# Side-chain requirements of a nanobody against a cellobiose-specific PTS IIA component

Target, the cellobiose-specific PTS system IIA component from Lachnospiraceae: MDSEKLVQVAMNVIMHAGDARDYIRKAGTKLSALDLDGVEELLKKASAELVEAHKAQTSVLQNEAEGDSVPMTVLFSHAQDTLMTVESEQYMISILYQCLKNMKKGEK

Starting binder, a 116-residue nanobody (VHH): QLQLVESGGGLVQAGGSMRLSCAASGSIIGYTMGWHRQAPGKQRELVAAINDIFKYYDDSVKGRFTISRDNTKNTVYLQMNSLKVEDTAVYYCARLDFSASGLPYWGQGTQVTVSS

Structure prediction before any mutation:
């Protein structure tokens, strides 16, 4: 894969991960105020962006899994780290949302 | 080390149904789990994905496939209905994980063959 195409993939991954993070942080702000309205839709939008980031990344990783060499660059490493951290944020906020939702359903 | 074991594949007539299972050796809570498939001569493609709040389906399987999971059994399922010959592939379970290696954790795969 030439370096221009690798940069394009990395930028797509970063953009989708960034969009997901924006939705996650909006959801977190609402949850910190105990406002559950619209949180599920924000987290669904975040998940959709993370799937798009994964699809963009997978074409590069399939070449490496099939034995083809993929150059490791600072930008590509940053894209992978960004995606991983955003996925972790999504997990944590999703758990908090589920906990607060369950508490509002009653005495459990 | 995480291990994923797929099962449930086999031969089925077009129009039929099949359910695939993926047993994980560790917790799947908080992760996005997915089913990919690879037909002969084609690249592996994401077919469906699931996390605690979201499900994804590729357009080619929407309305026919259903992904689900049982967190207490660390198991992900793919219910495949109205199967077509073009669904013939090796199906792989994966944890969509972006660890330092950059590769998802893959299972060994299970063959699904749809005959006309």
């Amino acid at each position: 894969m030439d370096s221009e195409k690798l940069v394009q993939v990395a930028m797509n991954v970063i953009m989708h991960a960034g969009d997901a993070r924006d939705y996650i942080r909006k959801a977190g702000t609402k949850l910190s105020a105990l406002d559950l309205d619209g949180v599920e839709e924000l987290l669904k939008k975040a998940s959709a962006e993370l799937v798009e980031a994964h699809k963009a990344q997978t074409s590069v990783l399939q070449n490496e899994a099939e034995g083809d060499s993929v150059p490791m660059t600072v930008l590509f490493s940053h894209a992978q780290d960004t995606l991983m951290t955003v996925e972790s944020e999504q997990y944590m906020i999703s758990i908090l949302y589920q906990c607060l939702k369950n508490m509002k359903k009653g005495e459990k | 080390q995480l291990q994923l074991v797929e099962s449930g594949g086999g031969l089925v007539q077009a129009g039929g149904s099949m359910r695939l299972s993926c047993a994980a050796s560790g917790s799947i809570i908080g992760y996005t789990m997915g089913w990919h498939r690879q037909a002969p001569g084609k690249q592996r493609e994401l077919v469906a994905a699931i996390n605690d709040i979201f499900k994804y389906y590729d357009d080619s399987v929407k309305g026919r496939f259903t992904i689900s999971r049982d967190n207490t059994k660390n198991t992900v399922y793919l219910q495949m209905n109205s199967l077509k010959v073009e669904d013939t592939a090796v199906y792989y379970c994966a944890r969509l994980d972006f660890s330092a290696s950059g590769l998802p954790y893959w299972g060994q795969g299970t063959q699904v063959t749809v005959s006309s």

The site was largely helical, comprising target residues from E40 to L61 and from M84 to Q98, with Q62 and N63 in a loop. Numbering is sequential along each chain and follows no antibody scheme. All complexes were modeled, and all binding outcomes were predicted from them rather than measured. Each round altered the template, meaning the best design up to that point.

## CDR2 and CDR3 along the helices

In round 1, F54→L gave a much worse predicted binder. This CDR2 phenylalanine had lain against target K44, S47 and A48, and with leucine no reliable complex emerged. A broad ring may cover the small serine and alanine better than a branched chain does.

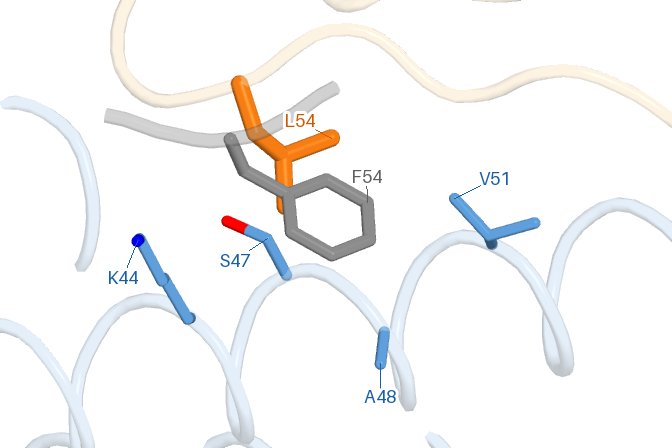
F54→L beside target K44, S47 and A48, with the old side chain gray, the new one orange and target residues blue. Throughout, dashed lines are the polar contacts of just the one model drawn; the text counts only contacts that most of the models share.

As a result of I53→M in round 2, much predicted affinity was lost. The CDR2 isoleucine had rested on target E40 and L43, whereas the variant could not be placed with confidence. Flexible methionine may fit here less readily than a compact, β-branched residue.

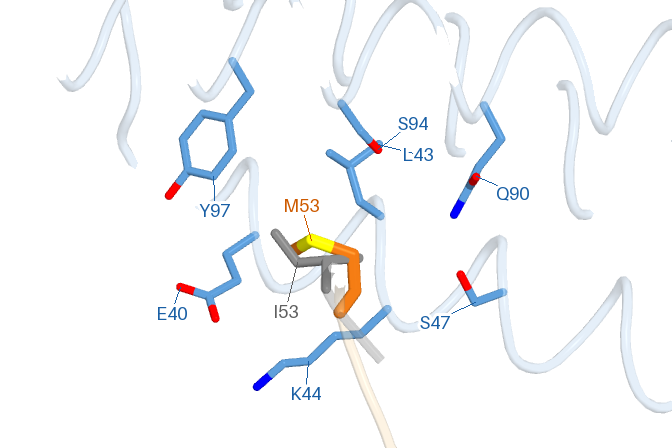
I53→M near target E40, L43 and K44.

Round 3's L96→S was likely, relative to the template, to be highly detrimental to binding. The CDR3 leucine had contacted target H54, and the variant's position was uncertain. Serine probably offered too little nonpolar surface to the histidine ring.

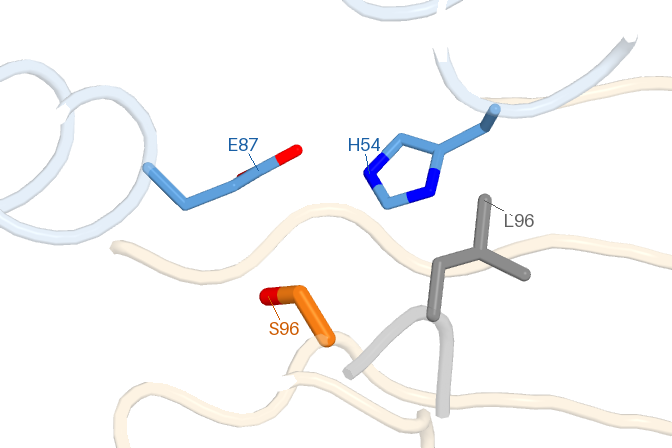
L96→S with target H54 and E87.

Round 4 combined T32→A, Y56→V and S99→G, and the computed verdict was strongly destabilizing for binding. Binder Y56 had covered target V51 and hydrogen-bonded to K55, while binder T32 had no steady partner and S99 only grazed target M84. Losing the tyrosine was the most plausible cause, but it was not isolated and no dependable complex was obtained.

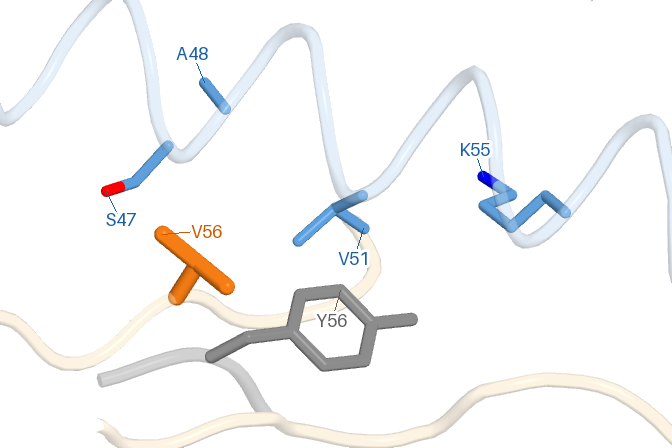
Y56→V near target V51 and K55.

In round 5, D52→Q, I53→E and Y56→L made a worse predicted binder, with no trustworthy placement. Binder D52 had only brushed target Y91 and I95. Glutamate at 53 may have been repelled by target E40, and leucine at 56 lacked tyrosine's ring and hydroxyl, but these effects could not be separated.

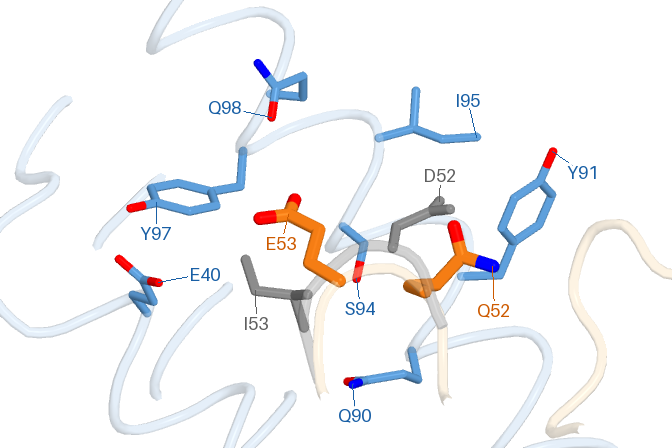
I53→E and D52→Q with target E40, Y91 and I95.

With F98→L in round 6, predicted affinity was gained, and the variant became the template. The CDR3 phenylalanine had contacted target H54, Q57, L83, M84 and E87, of which leucine kept only M84. The contacts alone did not explain the gain, although the ring may have been awkward to accommodate in that location.

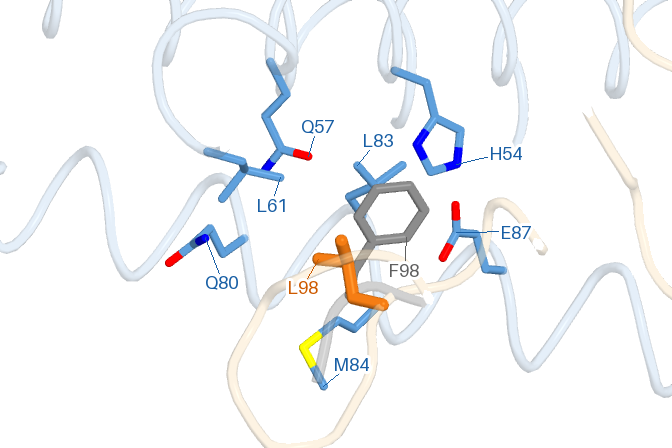
F98→L among target H54, Q57, L83, M84 and E87.

## CDR1 and its CDR2 neighbors

Round 7's I29→M, N51→Y and I53→E were predicted to be highly detrimental together, and the variant had no well-defined placement. Binder N51 had hydrogen-bonded to target S47, I53 had rested on target E40, L43 and K44, and I29 had been marginal. Bulk at a small polar contact, or an acid again near target E40, could have been responsible.

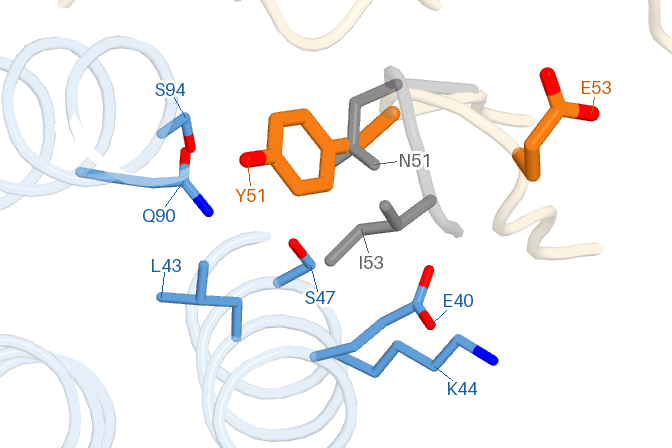
N51→Y and I53→E, laid onto the earlier design's pose, near target E40, L43, K44 and S47.

Round 8 introduced Y31→L, and the computed verdict was stabilizing for binding, so it was carried forward. Both residues at this CDR1 position lay against target Y91, suggesting that the smaller aliphatic chain fitted that ring better. The gain came despite the loss of a backbone hydrogen bond between binder L96 and target H54.

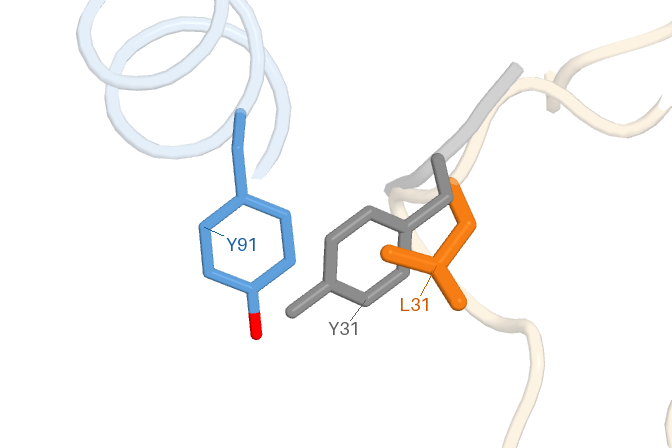
Y31→L beside target Y91.

## Around target H54 and K55

In round 9, S99→N brought essentially no change in predicted binding and was not kept. The CDR3 serine had skimmed target H54, Q57 and Q80. Asparagine settled against H54, but the fuller contact gave no evident advantage.

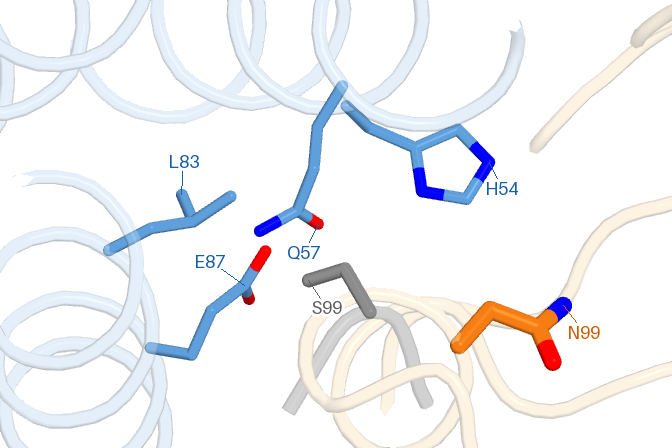
S99→N near target H54 and Q57.

As a result of Y56→K in round 10, predicted affinity fell sharply. Lysine still touched target V51 and formed a salt bridge with E52, but it put a positive charge beside target K55, formerly a hydrogen-bond partner. Binder H36 also lost its hydrogen bond to target H54. Repulsion and the lost interactions probably outweighed the new ion pair.

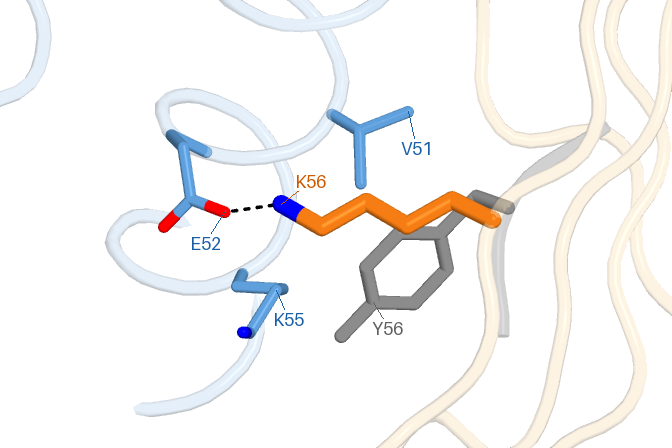
Y56→K with target V51, E52 and K55.

Round 11's S99→L was likely to be neutral for modeled binding, and the template stood. Like asparagine, leucine turned a glancing approach to target H54 into a steady contact. Similar results from polar and nonpolar residues suggested that position 99 contributed little.

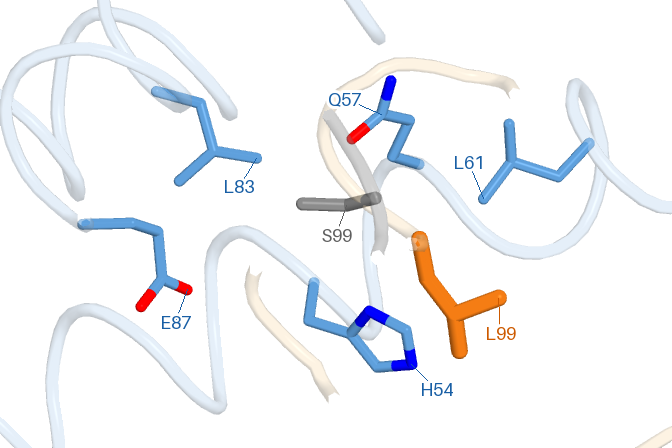
S99→L near target H54, Q57 and L61.

Round 12 introduced Y56→W, and the computed verdict was neutral, so tyrosine stayed. Tryptophan lay across target V51 and K55 without the earlier hydrogen bond, while framework R44 gained contact with target Q62. An uncharged aromatic surface therefore seemed to matter more than that particular bond.

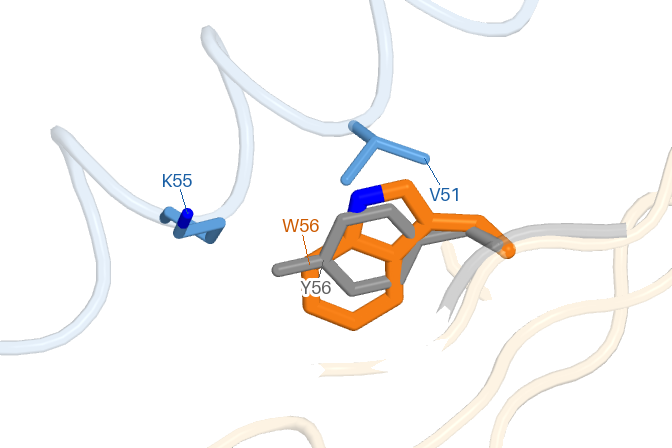
Y56→W beside target V51 and K55.

## The helix bearing target E87 and Y91

In round 13, I53→V, D97→Q and L98→F produced a better predicted binder, which became the template. Valine preserved the contacts with target E40, L43 and K44. Glutamine stayed against target E87, removing a negative charge beside that acid, and added a hydrogen bond to target Q90. Binder L98 had by then no steady contact, whereas the restored phenylalanine reached target E87, S88 and Y91.

This largely different location might explain why a ring removed with benefit in round 6 could return. Elsewhere, binder L96 regained its backbone hydrogen bond to target H54, and binder H36 lost its own bond to that histidine. No single replacement could be credited.

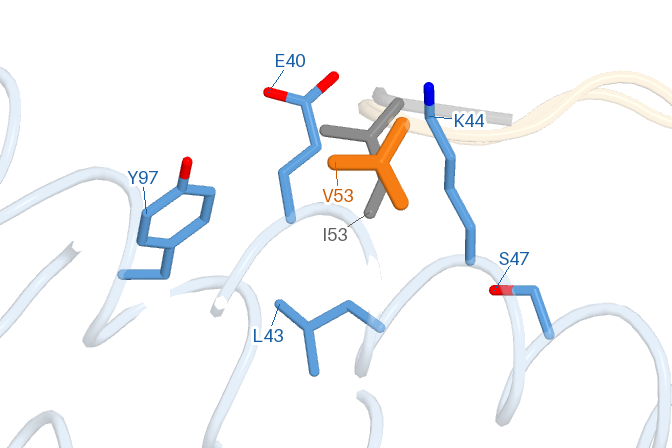
I53→V with target E40, L43 and K44.

With L31→F in round 14, much predicted affinity was lost. Leucine had contacted target Y91, and the variant yielded no credible complex. Since both tyrosine and phenylalanine fared worse than leucine, the space probably suited an aromatic ring poorly.

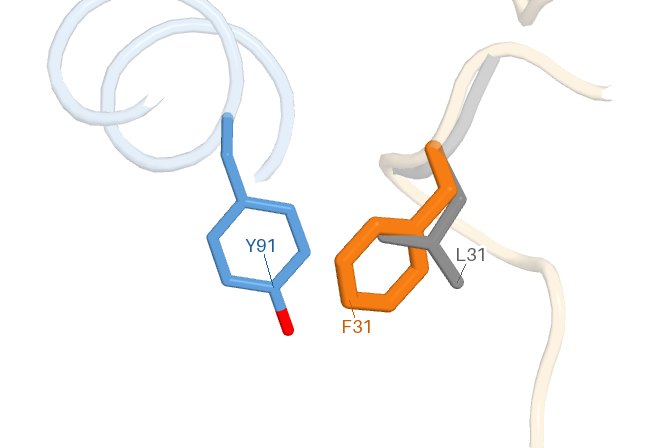
L31→F, laid onto the earlier design's pose, beside target Y91.

Round 15's G30→N was expected to be neutral for binding and was not retained. Asparagine rested on target Y91, S94 and I95, which the CDR1 glycine had scarcely reached. As at position 99, added contact did not itself improve the prediction.

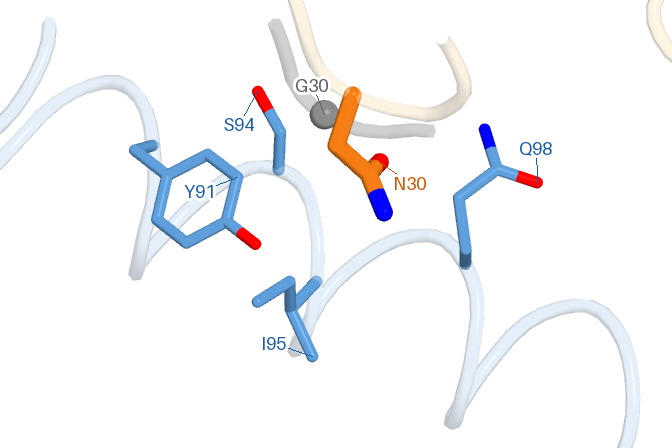
G30→N near target Y91, S94 and I95.

## Nonpolar contacts from target L43 to L61

Round 16 combined V53→T, L96→D and L103→Y, and the computed verdict was destabilizing for binding. Threonine kept target E40 and L43 but lost K44. Aspartate gave up target H54 and sat near the like charge of E87, while tyrosine failed to maintain leucine's contacts with target T58 and L61. Binder F98 also left target E87 and S88. A new hydrogen bond from binder T32 to target Q90, and contact between binder H36 and target H54, apparently did not compensate. Each replacement's share remained unresolved.

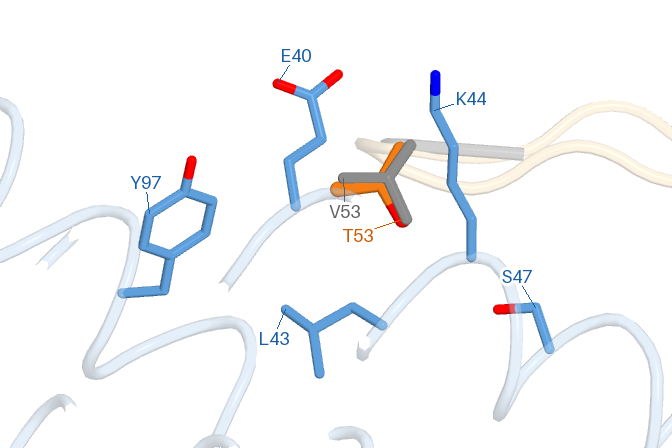
V53→T with target E40, L43 and K44.

## The interface as a whole

The best design was the template from round 13: QLQLVESGGGLVQAGGSMRLSCAASGSIIGLTMGWHRQAPGKQRELVAAINDVFKYYDDSVKGRFTISRDNTKNTVYLQMNSLKVEDTAVYYCARLQFSASGLPYWGQGTQVTVSS

It differed from the start by Y31→L, I53→V and D97→Q, and was predicted to bind far better, with moderate confidence in the modeled interface.

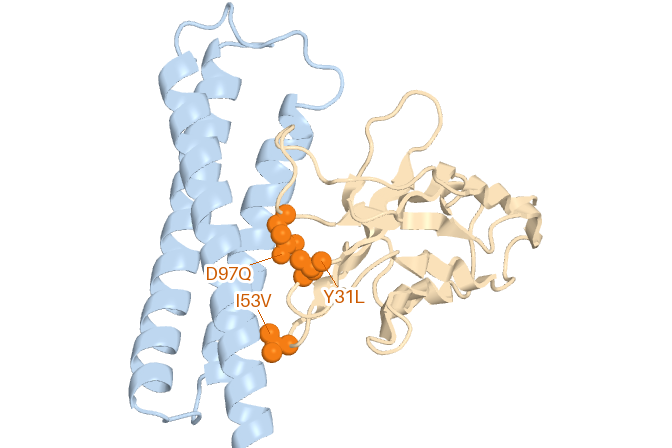
The final complex, with the target pale blue, the binder pale orange and side chains that differ from the start as orange spheres.

In CDR1 and CDR2, the predictions favored leucine at 31 against target Y91, a β-branched hydrophobic residue at 53 by target L43, phenylalanine at 54 over target S47 and A48, and tyrosine or tryptophan at 56 over target V51 and K55. Binder N51 supplied a hydrogen bond to target S47.

In CDR3, they favored leucine at 96 on target H54. On evidence from combined replacements, they also favored neutral glutamine at 97 beside target E87 and Q90, and leucine at 103 on target T58 and L61. The preference at 98 appeared to depend on its neighbors, with phenylalanine in the best design. Binder G102 and P104 and framework Q43, R44 and L46 completed the interface but were not varied.

The predictions disfavored aromatic residues at 31, methionine at 53, leucine at 54, lysine at 56 and serine at 96. Less certainly, they argued against acids at 53 and 96, near target E40 and E87. Enlarging the marginal residues at 30 and 99 offered no predicted benefit.